# Antibody Fv mutants against competence protein ComEA

The target is competence protein ComEA from Alphaproteobacteria.

Target sequence, possibly a single domain: MTESRSVDVNTASADELDALPGPRGHGPEIVRYRDERGGFTDLRQLEEVPGLAGKVDGINAALTIGDR

Starting Fv, with the heavy and light chains each numbered sequentially: VH: QVQLVQSGAEVKKPGASVKVSCKAFGYTLTDGYMHWVRQAPGQGLEWVGWIDLGDVRTRYAQKFQGRVTMTRDTSISTAYMELSRLRSDDTAVYYCARILGGSDFGILAYWGQGTMVTVSS VL: DIQMTQSPSSVSASVGDRVTIACQASQSVYSFLNWYQQRPGKAPQLLIYKASTLASGVPSRFSGSGSGTDFTLTINSLQPEDFATYYCQQGFISPYTFGGGTKLEIK

In silico complex, binder last:
């Protein structure tokens, strides 16, 4: 899939997230968490996503929180 | 061991409301998710919605939006599902089901025995 | 909404047989696919979660496989207690839809 300089965590597909080096391998879990929580309001919530604890500082620069 | 015990069968007329209870034994309803699933006679399973037992957020299937309300009362370890403006095609067994744990919010590990709701004129 | 299609809708088999039940999602659910067993007059019981993980207490003759859109439940060497209805369910995103069920009957 295509690489993006800034990807909206609230609208990106799991495959789009997996195309980014940081969140690669975690796209489906990010999308599941997003659905369960009704979206992200703070990128630090990524710490709650299974498999991402302790990894958020390495991936949040490629992500943004867009309007839902 | 997780045990969920539901309220008894209900017979209602069209237009009425029903409130089904689901009591947890051996623990409190303070975190995780409680789902509600129904099954019309002779038919398959249909997801109704969930409630987050920690912060009481809810999510409902679109067809129930505006007619269903899910709540819980931690002081008596009981979750509730209320369905209003009942129709004959709401006749079903209604199950509560609790997730396996943690972030497993789509995995329905523990089920109540079911509550038959019959809607007839 | 993600539609879940099960096949066959029913199957007749004998004790000792191997049975395979298919489940297909209308879009990828990755590995977030669960299987339930429902005996007549009883509530469903979790059998397999995340495509292939057996729930606690489930015999090893049950297995699940698949990812994406195509999933399979296999029962090796059927036992009398296995005659029930089986449902798949996607646990990826709400609404957490179920397949139509597969009724497994004794031949």
């Amino acid at each position: 899939m295509t690489e993006s300089r800034s990807v909206d965590v609230n609208t990106a597909s799991a495959d789009e997230l997996d195309a980014l080096p940081g969140p690669r391998g975690h796209g489906p879990e990010i999308v599941r968490y997003r659905d369960e929580r009704g979206g992200f309001t703070d990128l630090r919530q990524l710490e709650e996503v299974p498999g991402l604890a302790g990894k958020v500082d390495g991936i949040n620069a490629a992500l943004t929180i867009g309007d839902r | 061991q997780v045990q969920l015990v539901q309220s008894g069968a209900e017979v209602k007329k069209p237009g009425a409301s029903v409130k089904v209870s689901c009591k947890a034994f051996g623990y409190t309803l303070t975190d995780g998710y409680m789902h509600w699933v129904r099954q019309a006679p002779g038919q398959g399973l249909e997801w109704v919605g969930w409630i987050d037992l920690g912060d009481v957020r809810t999510r409902y299937a679109q067809k129930f939006q505006g007619r269903v309300t899910m709540t819980r009362d931690t002081s008596i370890s009981t979750a509730y599902m209320e369905l209003s403006r009942l129709r004959s095609d709401d006749t079903a067994v209604y199950y509560c089901a609790r997730i396996l744990g943690g972030s497993d919010f789509g995995i329905l590990a523990y089920w109540g025995q079911g509550t038959m709701v019959t809607v007839s004129s | 909404d993600i539609q879940m299609t099960q096949s066959p809708s029913s199957v007749s088999a004998s004790v000792g047989d191997r049975v395979t039940i298919a489940c297909q999602a209308s879009q990828s659910v990755y590995s977030f696919l669960n299987w339930y067993q429902q005996r007549p007059g009883k509530a469903p019981q979790l059998l397999i979660y995340k495509a292939s993980t057996l729930a606690s207490g489930v015999p090893s003759r049950f297995s699940g496989s698949g990812s994406g859109t195509d999933f399979t439940l296999t029962i090796n060497s059927l036992q009398p207690e296995d005659f029930a209805t089986y449902y798949c369910q996607q646990g990826f995103i709400s609404p957490y839809t179920f397949g139509g069920g597969t009724k497994l009957e004794i031949k």

None of these antibodies has been made or tested, and every structure and binding effect is a prediction.

1. Does heavy D55E + light F32Y make the association with the target less stable? Prediction: No, it becomes more stable. Heavy Asp55 in CDR-H2 only grazes target Arg37, whereas the longer glutamate forms a salt bridge with it. In CDR-L1, light Tyr32 keeps the ring's contacts with target Pro28, Glu29 and Arg32 and adds a hydrogen bond to Glu29. Either substitution or both may be responsible, and both enter the parent sequence, the best design so far.

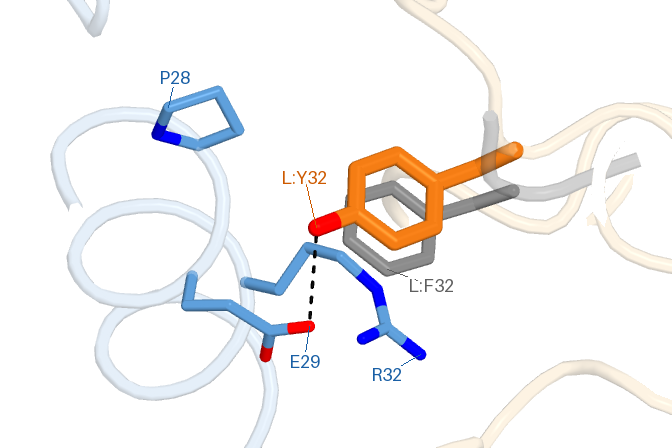
Light F32Y is shown with target Pro28, Glu29 and Arg32, with the old side chain gray, the new one orange and target residues blue. Only one of the repeated predictions is pictured each time, with dashes for its possible hydrogen bonds; the text goes by what most predictions agree on, which may be fewer bonds.

2. Does heavy R59Y + light Y32R undermine what the parent sequence does well? Prediction: Yes, severely, and no reliable complex emerges. In the parent, heavy Arg59 in CDR-H2 forms a salt bridge with target Asp35 and hydrogen-bonds to the backbone of Asp35 and Glu36. Tyrosine lacks that charge, while an arginine at light 32 may repel target Arg32. Neither substitution is kept.

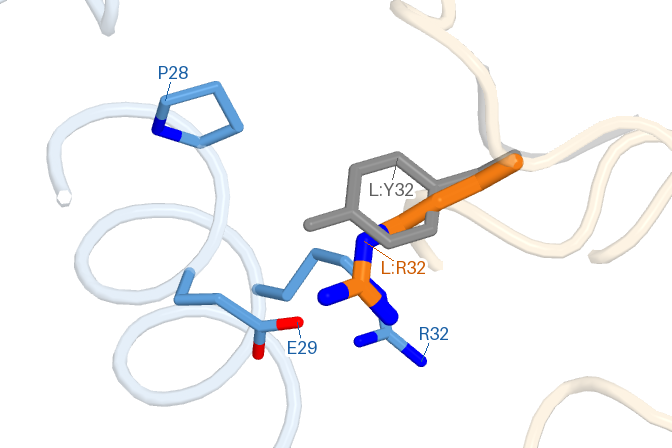
Light Y32R is overlaid on the parent's pose beside target Pro28, Glu29 and Arg32.

3. Is the Fv a worse binder after light Y30A + Y32F? Prediction: Yes, far worse, with no dependable placement on the target. Light Tyr30 in CDR-L1 rests against target Ala14 and Pro28 and hydrogen-bonds to Asp15, roles a methyl group is unlikely to fill. Light Phe32 also gives up the hydroxyl that bonds to target Glu29. The parent sequence stays.

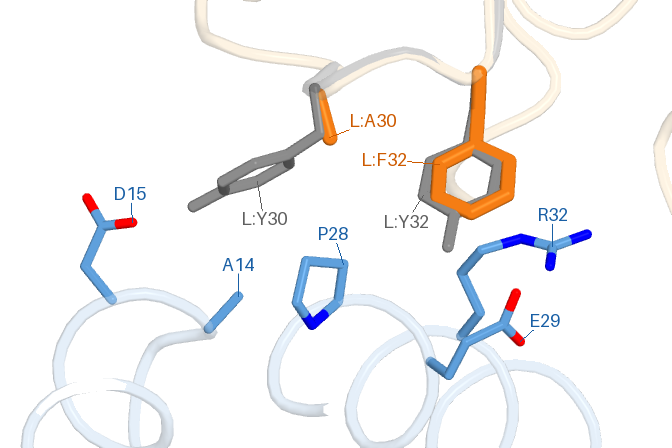
Light Y30A + Y32F is overlaid on the parent's pose with target Ala14, Asp15, Pro28, Glu29 and Arg32.

4. Does heavy E55D + R57A destabilize the association? Prediction: Yes, greatly, leaving the binding arrangement uncertain. The parent's heavy Arg57 in CDR-H2 pairs with the charge of target Glu36, hydrogen-bonds to its backbone and lies against target Arg37 despite their like charges. Alanine removes that long, positive side chain, and the shorter heavy Asp55 probably forfeits the salt bridge to target Arg37. Both substitutions are dropped.

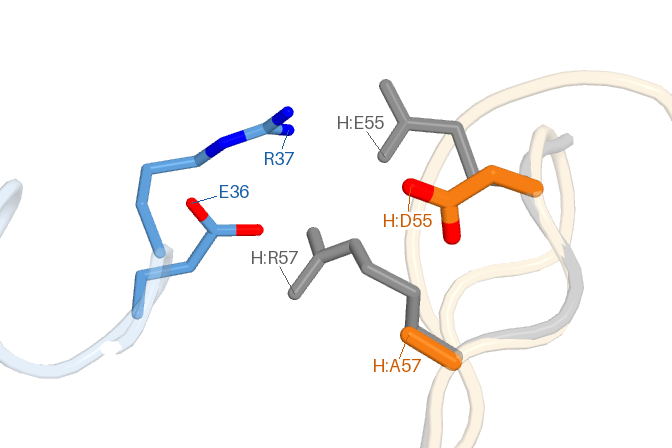
Heavy E55D + R57A is superimposed on the parent's pose near target Glu36 and Arg37.

5. Does light Y30R undercut the parent sequence's hold on the target? Prediction: Yes, drastically, and the mutant cannot be placed with confidence. Arginine could in principle pair with target Asp15, the hydrogen-bond partner of light Tyr30. However, a flexible, charged side chain seems a poor replacement for a flat ring lying on target Ala14 and Pro28 with its hydroxyl held in position. Light Tyr30 stays.

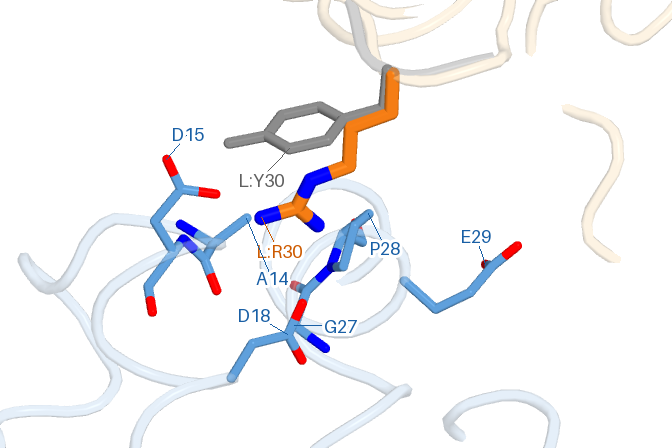
Light Y30R is overlaid on the parent's pose among target Ala14, Asp15, Asp18, Gly27, Pro28 and Glu29.

6. Does the heavy R59E + light Y30A mutant bind worse than the parent sequence? Prediction: Yes, much worse, without a trustworthy bound structure. Glutamate at heavy 59 would face target Asp35 with a like charge where arginine makes a salt bridge. Light Ala30 lacks the ring and hydroxyl that meet target Ala14, Pro28 and Asp15. The effects cannot be separated, and neither substitution is retained.

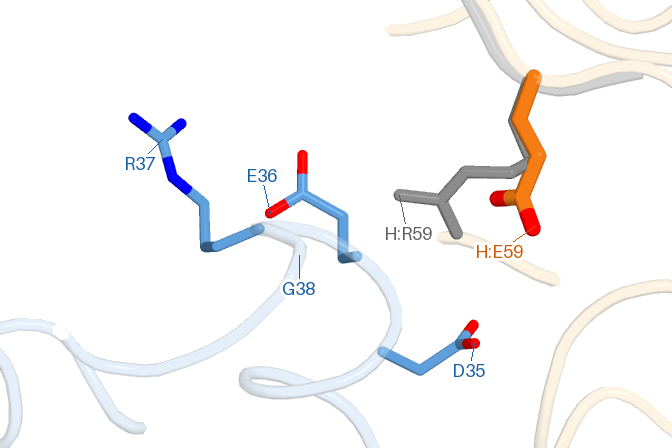
Heavy R59E is superimposed on the parent's pose beside target Asp35, Glu36, Arg37 and Gly38.

7. Does heavy R57V + F105L make the complex less stable? Prediction: Yes, far less stable, and its geometry is unresolved. Valine cannot reproduce the salt bridge or hydrogen bonding between heavy Arg57 and target Glu36. In CDR-H3, heavy Phe105 leans on target Arg32 and Glu36, and leucine may fit there differently. Either change could contribute, and the parent sequence stands.

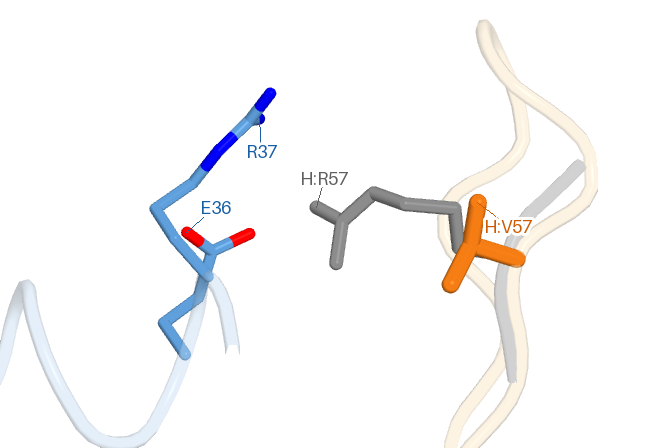
Heavy R57V is overlaid on the parent's pose with target Glu36 and Arg37.

8. Does heavy G106W undermine what the parent sequence achieves? Prediction: No, it keeps pace. Heavy Gly106 in CDR-H3 hardly reaches target Arg32, while tryptophan settles against it. Meanwhile, light Tyr32 loses its packing against target Glu29, so the gain and loss may cancel. The parent sequence keeps glycine.

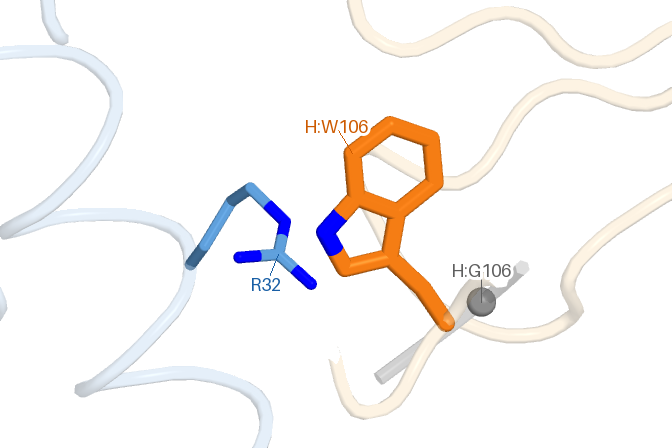
Heavy G106W is shown beside target Arg32.

9. Is the Fv a poorer binder with heavy Y33D + F105L? Prediction: Yes, much poorer, and no convincing complex is found. Heavy Tyr33 in CDR-H1 lies against target Glu36 and hydrogen-bonds to it, so aspartate would trade a donor for a negative charge near an acid. Leucine also removes the heavy Phe105 ring from target Arg32 and Glu36, at an unknown cost. Neither substitution carries forward.

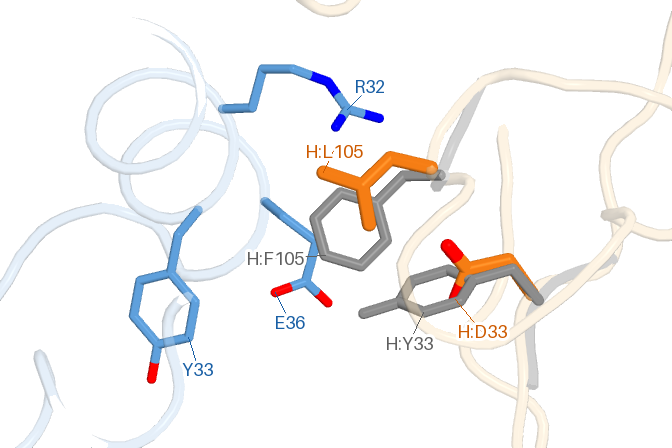
Heavy Y33D + F105L is overlaid on the parent's pose beside the target's Arg32, Tyr33 and Glu36.

10. Does heavy F105I + light I93L make the association less stable? Prediction: No, it becomes more stable. Heavy Ile105 stays against target Glu36 but lacks phenylalanine's contact with target Arg32. In CDR-L3, light Leu93 touches target Asp35 just as isoleucine does. The contacts do not explain the gain, and neither substitution can be credited alone. Both join the parent sequence.

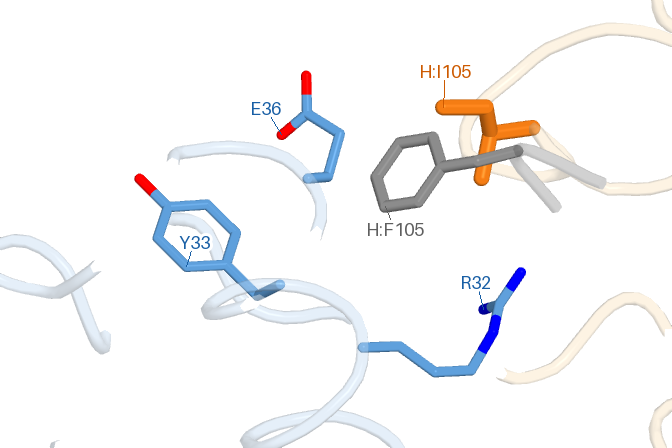
Heavy F105I is shown with the target's Arg32, Tyr33 and Glu36.

11. Does heavy W50S erode the parent sequence's binding? Prediction: Yes, it weakens it. Heavy Trp50 in CDR-H2 presses against target Glu36, while serine makes no lasting contact. The salt bridge to Glu36 passes from heavy Arg57 to heavy Arg59, which loses its bond to that residue's backbone and gains packing against target Asp35. Light Tyr96 picks up a hydrogen bond to target Glu36, and heavy Asp52 is no longer near that acid. These adjustments apparently fail to make up for the large ring, and tryptophan stays.

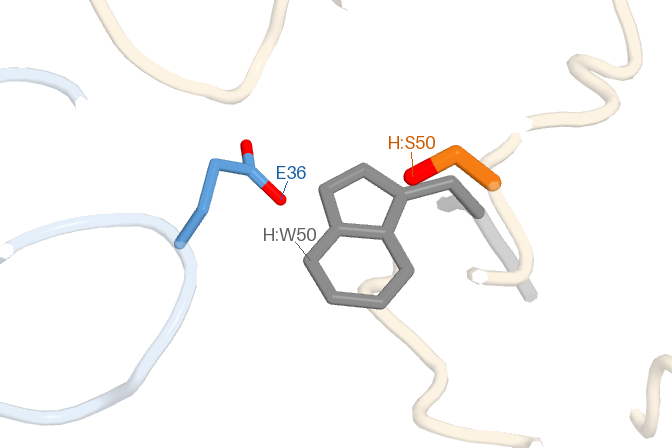
Heavy W50S is shown next to target Glu36.

12. Is the heavy R59T mutant a worse binder than the parent sequence? Prediction: Yes, far worse. Threonine makes no consistent contact, so the salt bridge to target Asp35 and the hydrogen bonds to the backbone of Asp35 and Glu36 disappear. Light Tyr32 also loses its packing against target Glu29. This lone substitution suggests that arginine's reach and charge matter here, and heavy Arg59 is retained.

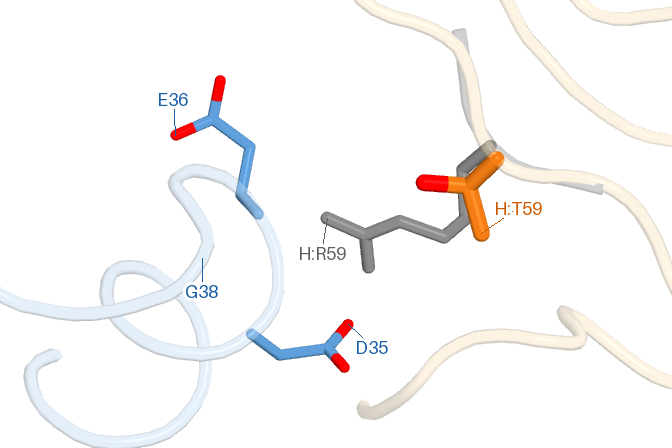
Heavy R59T is shown with target Asp35, Glu36 and Gly38.

13. Does heavy R59I + light F92M destabilize the complex? Prediction: Yes, it becomes less stable. Heavy Ile59 only brushes target Asp35 and Glu36, without arginine's polar bonds. Light Met92 in CDR-L3 covers target Pro28, Val31 and Arg32 as phenylalanine does, and heavy Asp52 no longer sits close to target Glu36. Given mutant 12, losing arginine is a likely cause, though it is unclear why the drop is smaller here. The parent sequence is unchanged.

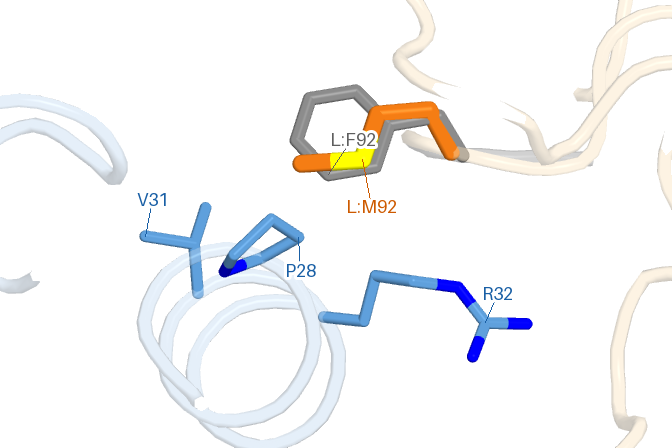
Light F92M is shown against target Pro28, Val31 and Arg32.

14. Does light Y30F + L93K undermine the parent sequence's strengths? Prediction: Yes, severely, with no reliable bound arrangement. Phenylalanine keeps a ring for target Ala14 and Pro28 but cannot hydrogen-bond to Asp15. Lysine replaces the leucine resting on target Asp35, and any attraction to that acid appears insufficient to rescue the pair. Both substitutions are set aside.

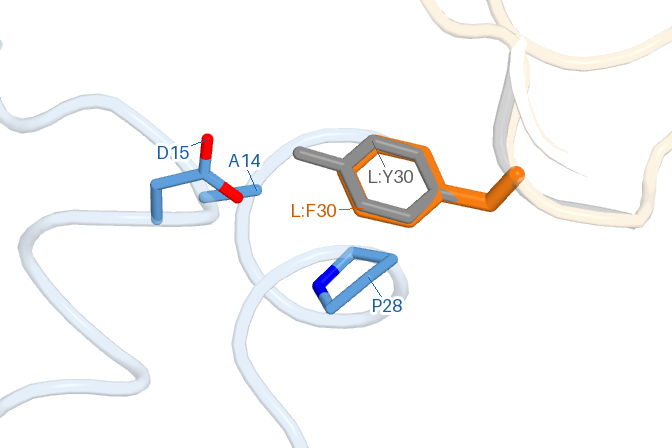
Light Y30F is overlaid on the parent's pose near target Ala14, Asp15 and Pro28.

15. Does the Fv bind worse after heavy I105E? Prediction: Yes, much worse. Glutamate gains a salt bridge with target Arg32, but it replaces isoleucine's packing against target Glu36 with a nearby like charge. Repulsion and the cost of stripping water from a carboxylate probably outweigh the new pairing. Heavy Ile105 stays.

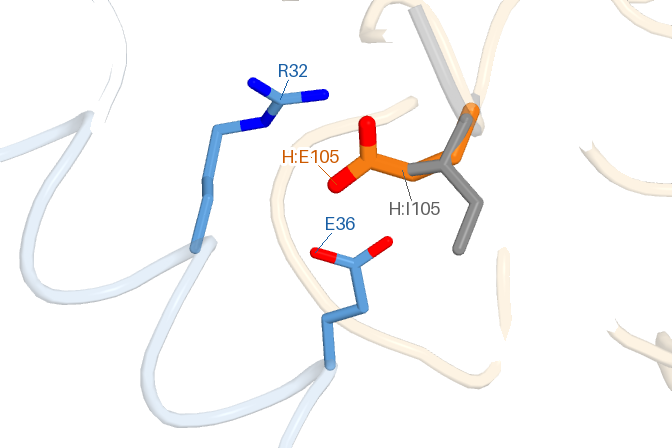
Heavy I105E is shown with target Arg32 and Glu36.

16. Does light Y30F + L93I make the association less stable? Prediction: Yes, far less stable, and the Fv has no well-defined position on the target. Light Ile93 sits against target Asp35 in earlier parents, so suspicion falls on the missing hydroxyl at light 30 and its bond to target Asp15. That inference fits mutant 14, although neither mutant isolates Y30F. The parent sequence stands.

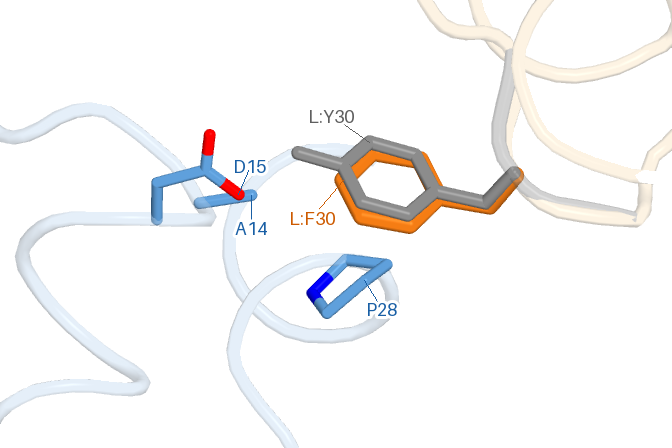
Light Y30F is superimposed on the parent's pose with target Ala14, Asp15 and Pro28.

17. Does heavy D52E + R57L undercut what the parent sequence does well? Prediction: Yes, binding weakens. Heavy Asp52 in CDR-H2 lies near the like charge of target Glu36, whereas Glu52 has no persistent target contact. Heavy Leu57 only skims Glu36, giving up arginine's salt bridge and backbone bond there, along with its contact with target Arg37. Any relief from repulsion seems too small to cover those losses, and neither substitution is kept.

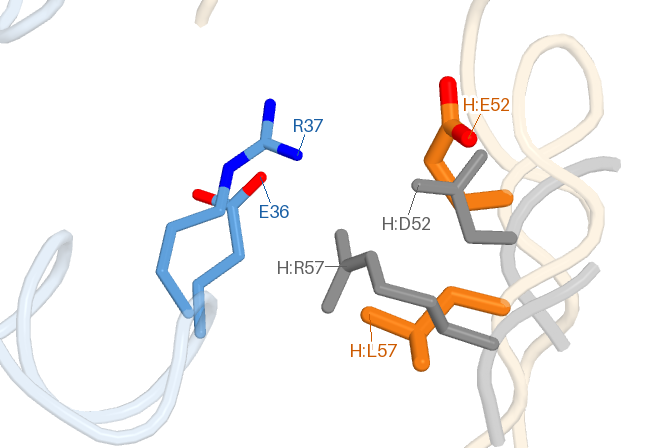
Heavy D52E + R57L is shown beside target Glu36 and Arg37.

18. Is the light G91I mutant a worse binder than the parent sequence? Prediction: No, it binds better. Glycine and isoleucine at this CDR-L3 position both hydrogen-bond to target Arg32 through their own backbone, so the contacts leave the gain unexplained. One possibility is that the branched side chain steadies the loop. The substitution is carried forward.

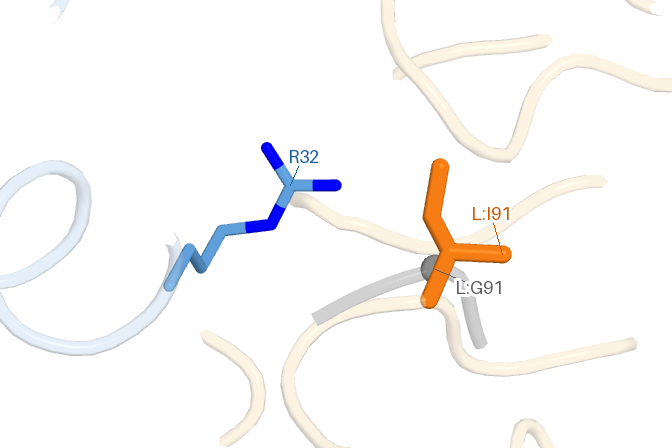
Light G91I is shown next to target Arg32.

Mutant 18 is the best design overall and is predicted to bind far better than the starting Fv, with a confidently modelled interface. It carries heavy D55E + F105I and light F32Y + G91I + I93L.

Final sequence: VH: QVQLVQSGAEVKKPGASVKVSCKAFGYTLTDGYMHWVRQAPGQGLEWVGWIDLGEVRTRYAQKFQGRVTMTRDTSISTAYMELSRLRSDDTAVYYCARILGGSDIGILAYWGQGTMVTVSS VL: DIQMTQSPSSVSASVGDRVTIACQASQSVYSYLNWYQQRPGKAPQLLIYKASTLASGVPSRFSGSGSGTDFTLTINSLQPEDFATYYCQQIFLSPYTFGGGTKLEIK

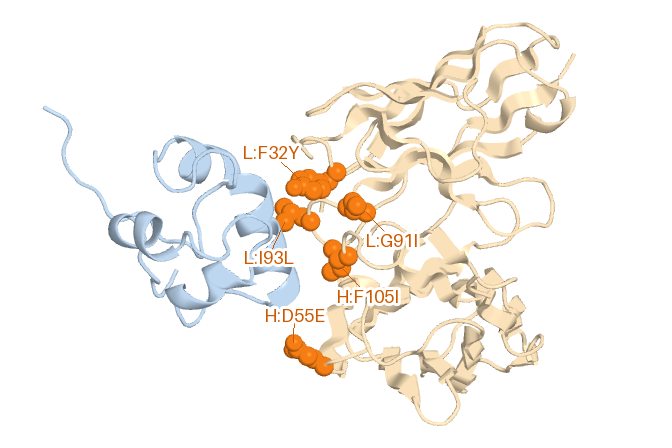
The whole final complex is shown with the target pale blue, the binder pale orange and the side chains that differ from the start as orange spheres.

## What the predictions favor

At the target's acidic helix residues Asp35 and Glu36, the predictions favor long, positive side chains supported by aromatic rings. Heavy Arg57 and Arg59 reach both the carboxylates and the backbone, while heavy Tyr33, Trp50 and the nonpolar Ile105 surround Glu36. Light Leu93 rests against target Asp35, and light Ser94 hydrogen-bonds to it. In the final model, the target's arginines meet acids: heavy Glu55 pairs with Arg37, and heavy Asp104 with Arg32.

On the light chain, the predictions favor tyrosine at 30 and 32, with rings against target Pro28 and hydroxyls for target Asp15 and Glu29, respectively. Light Phe92 supplies nonpolar cover for target Pro28, Val31 and Arg32, and isoleucine is preferred to glycine at light 91.

The predictions argue against replacing light Tyr30 or heavy Arg59, shrinking heavy Trp50, or putting an acid at heavy 105 beside target Glu36. They also disfavor losing heavy Arg57 or Tyr33, though that evidence comes only from paired substitutions. Extra bulk at heavy 106 brings no expected benefit, and a new salt bridge should be weighed against the packing it replaces and the charges next to it.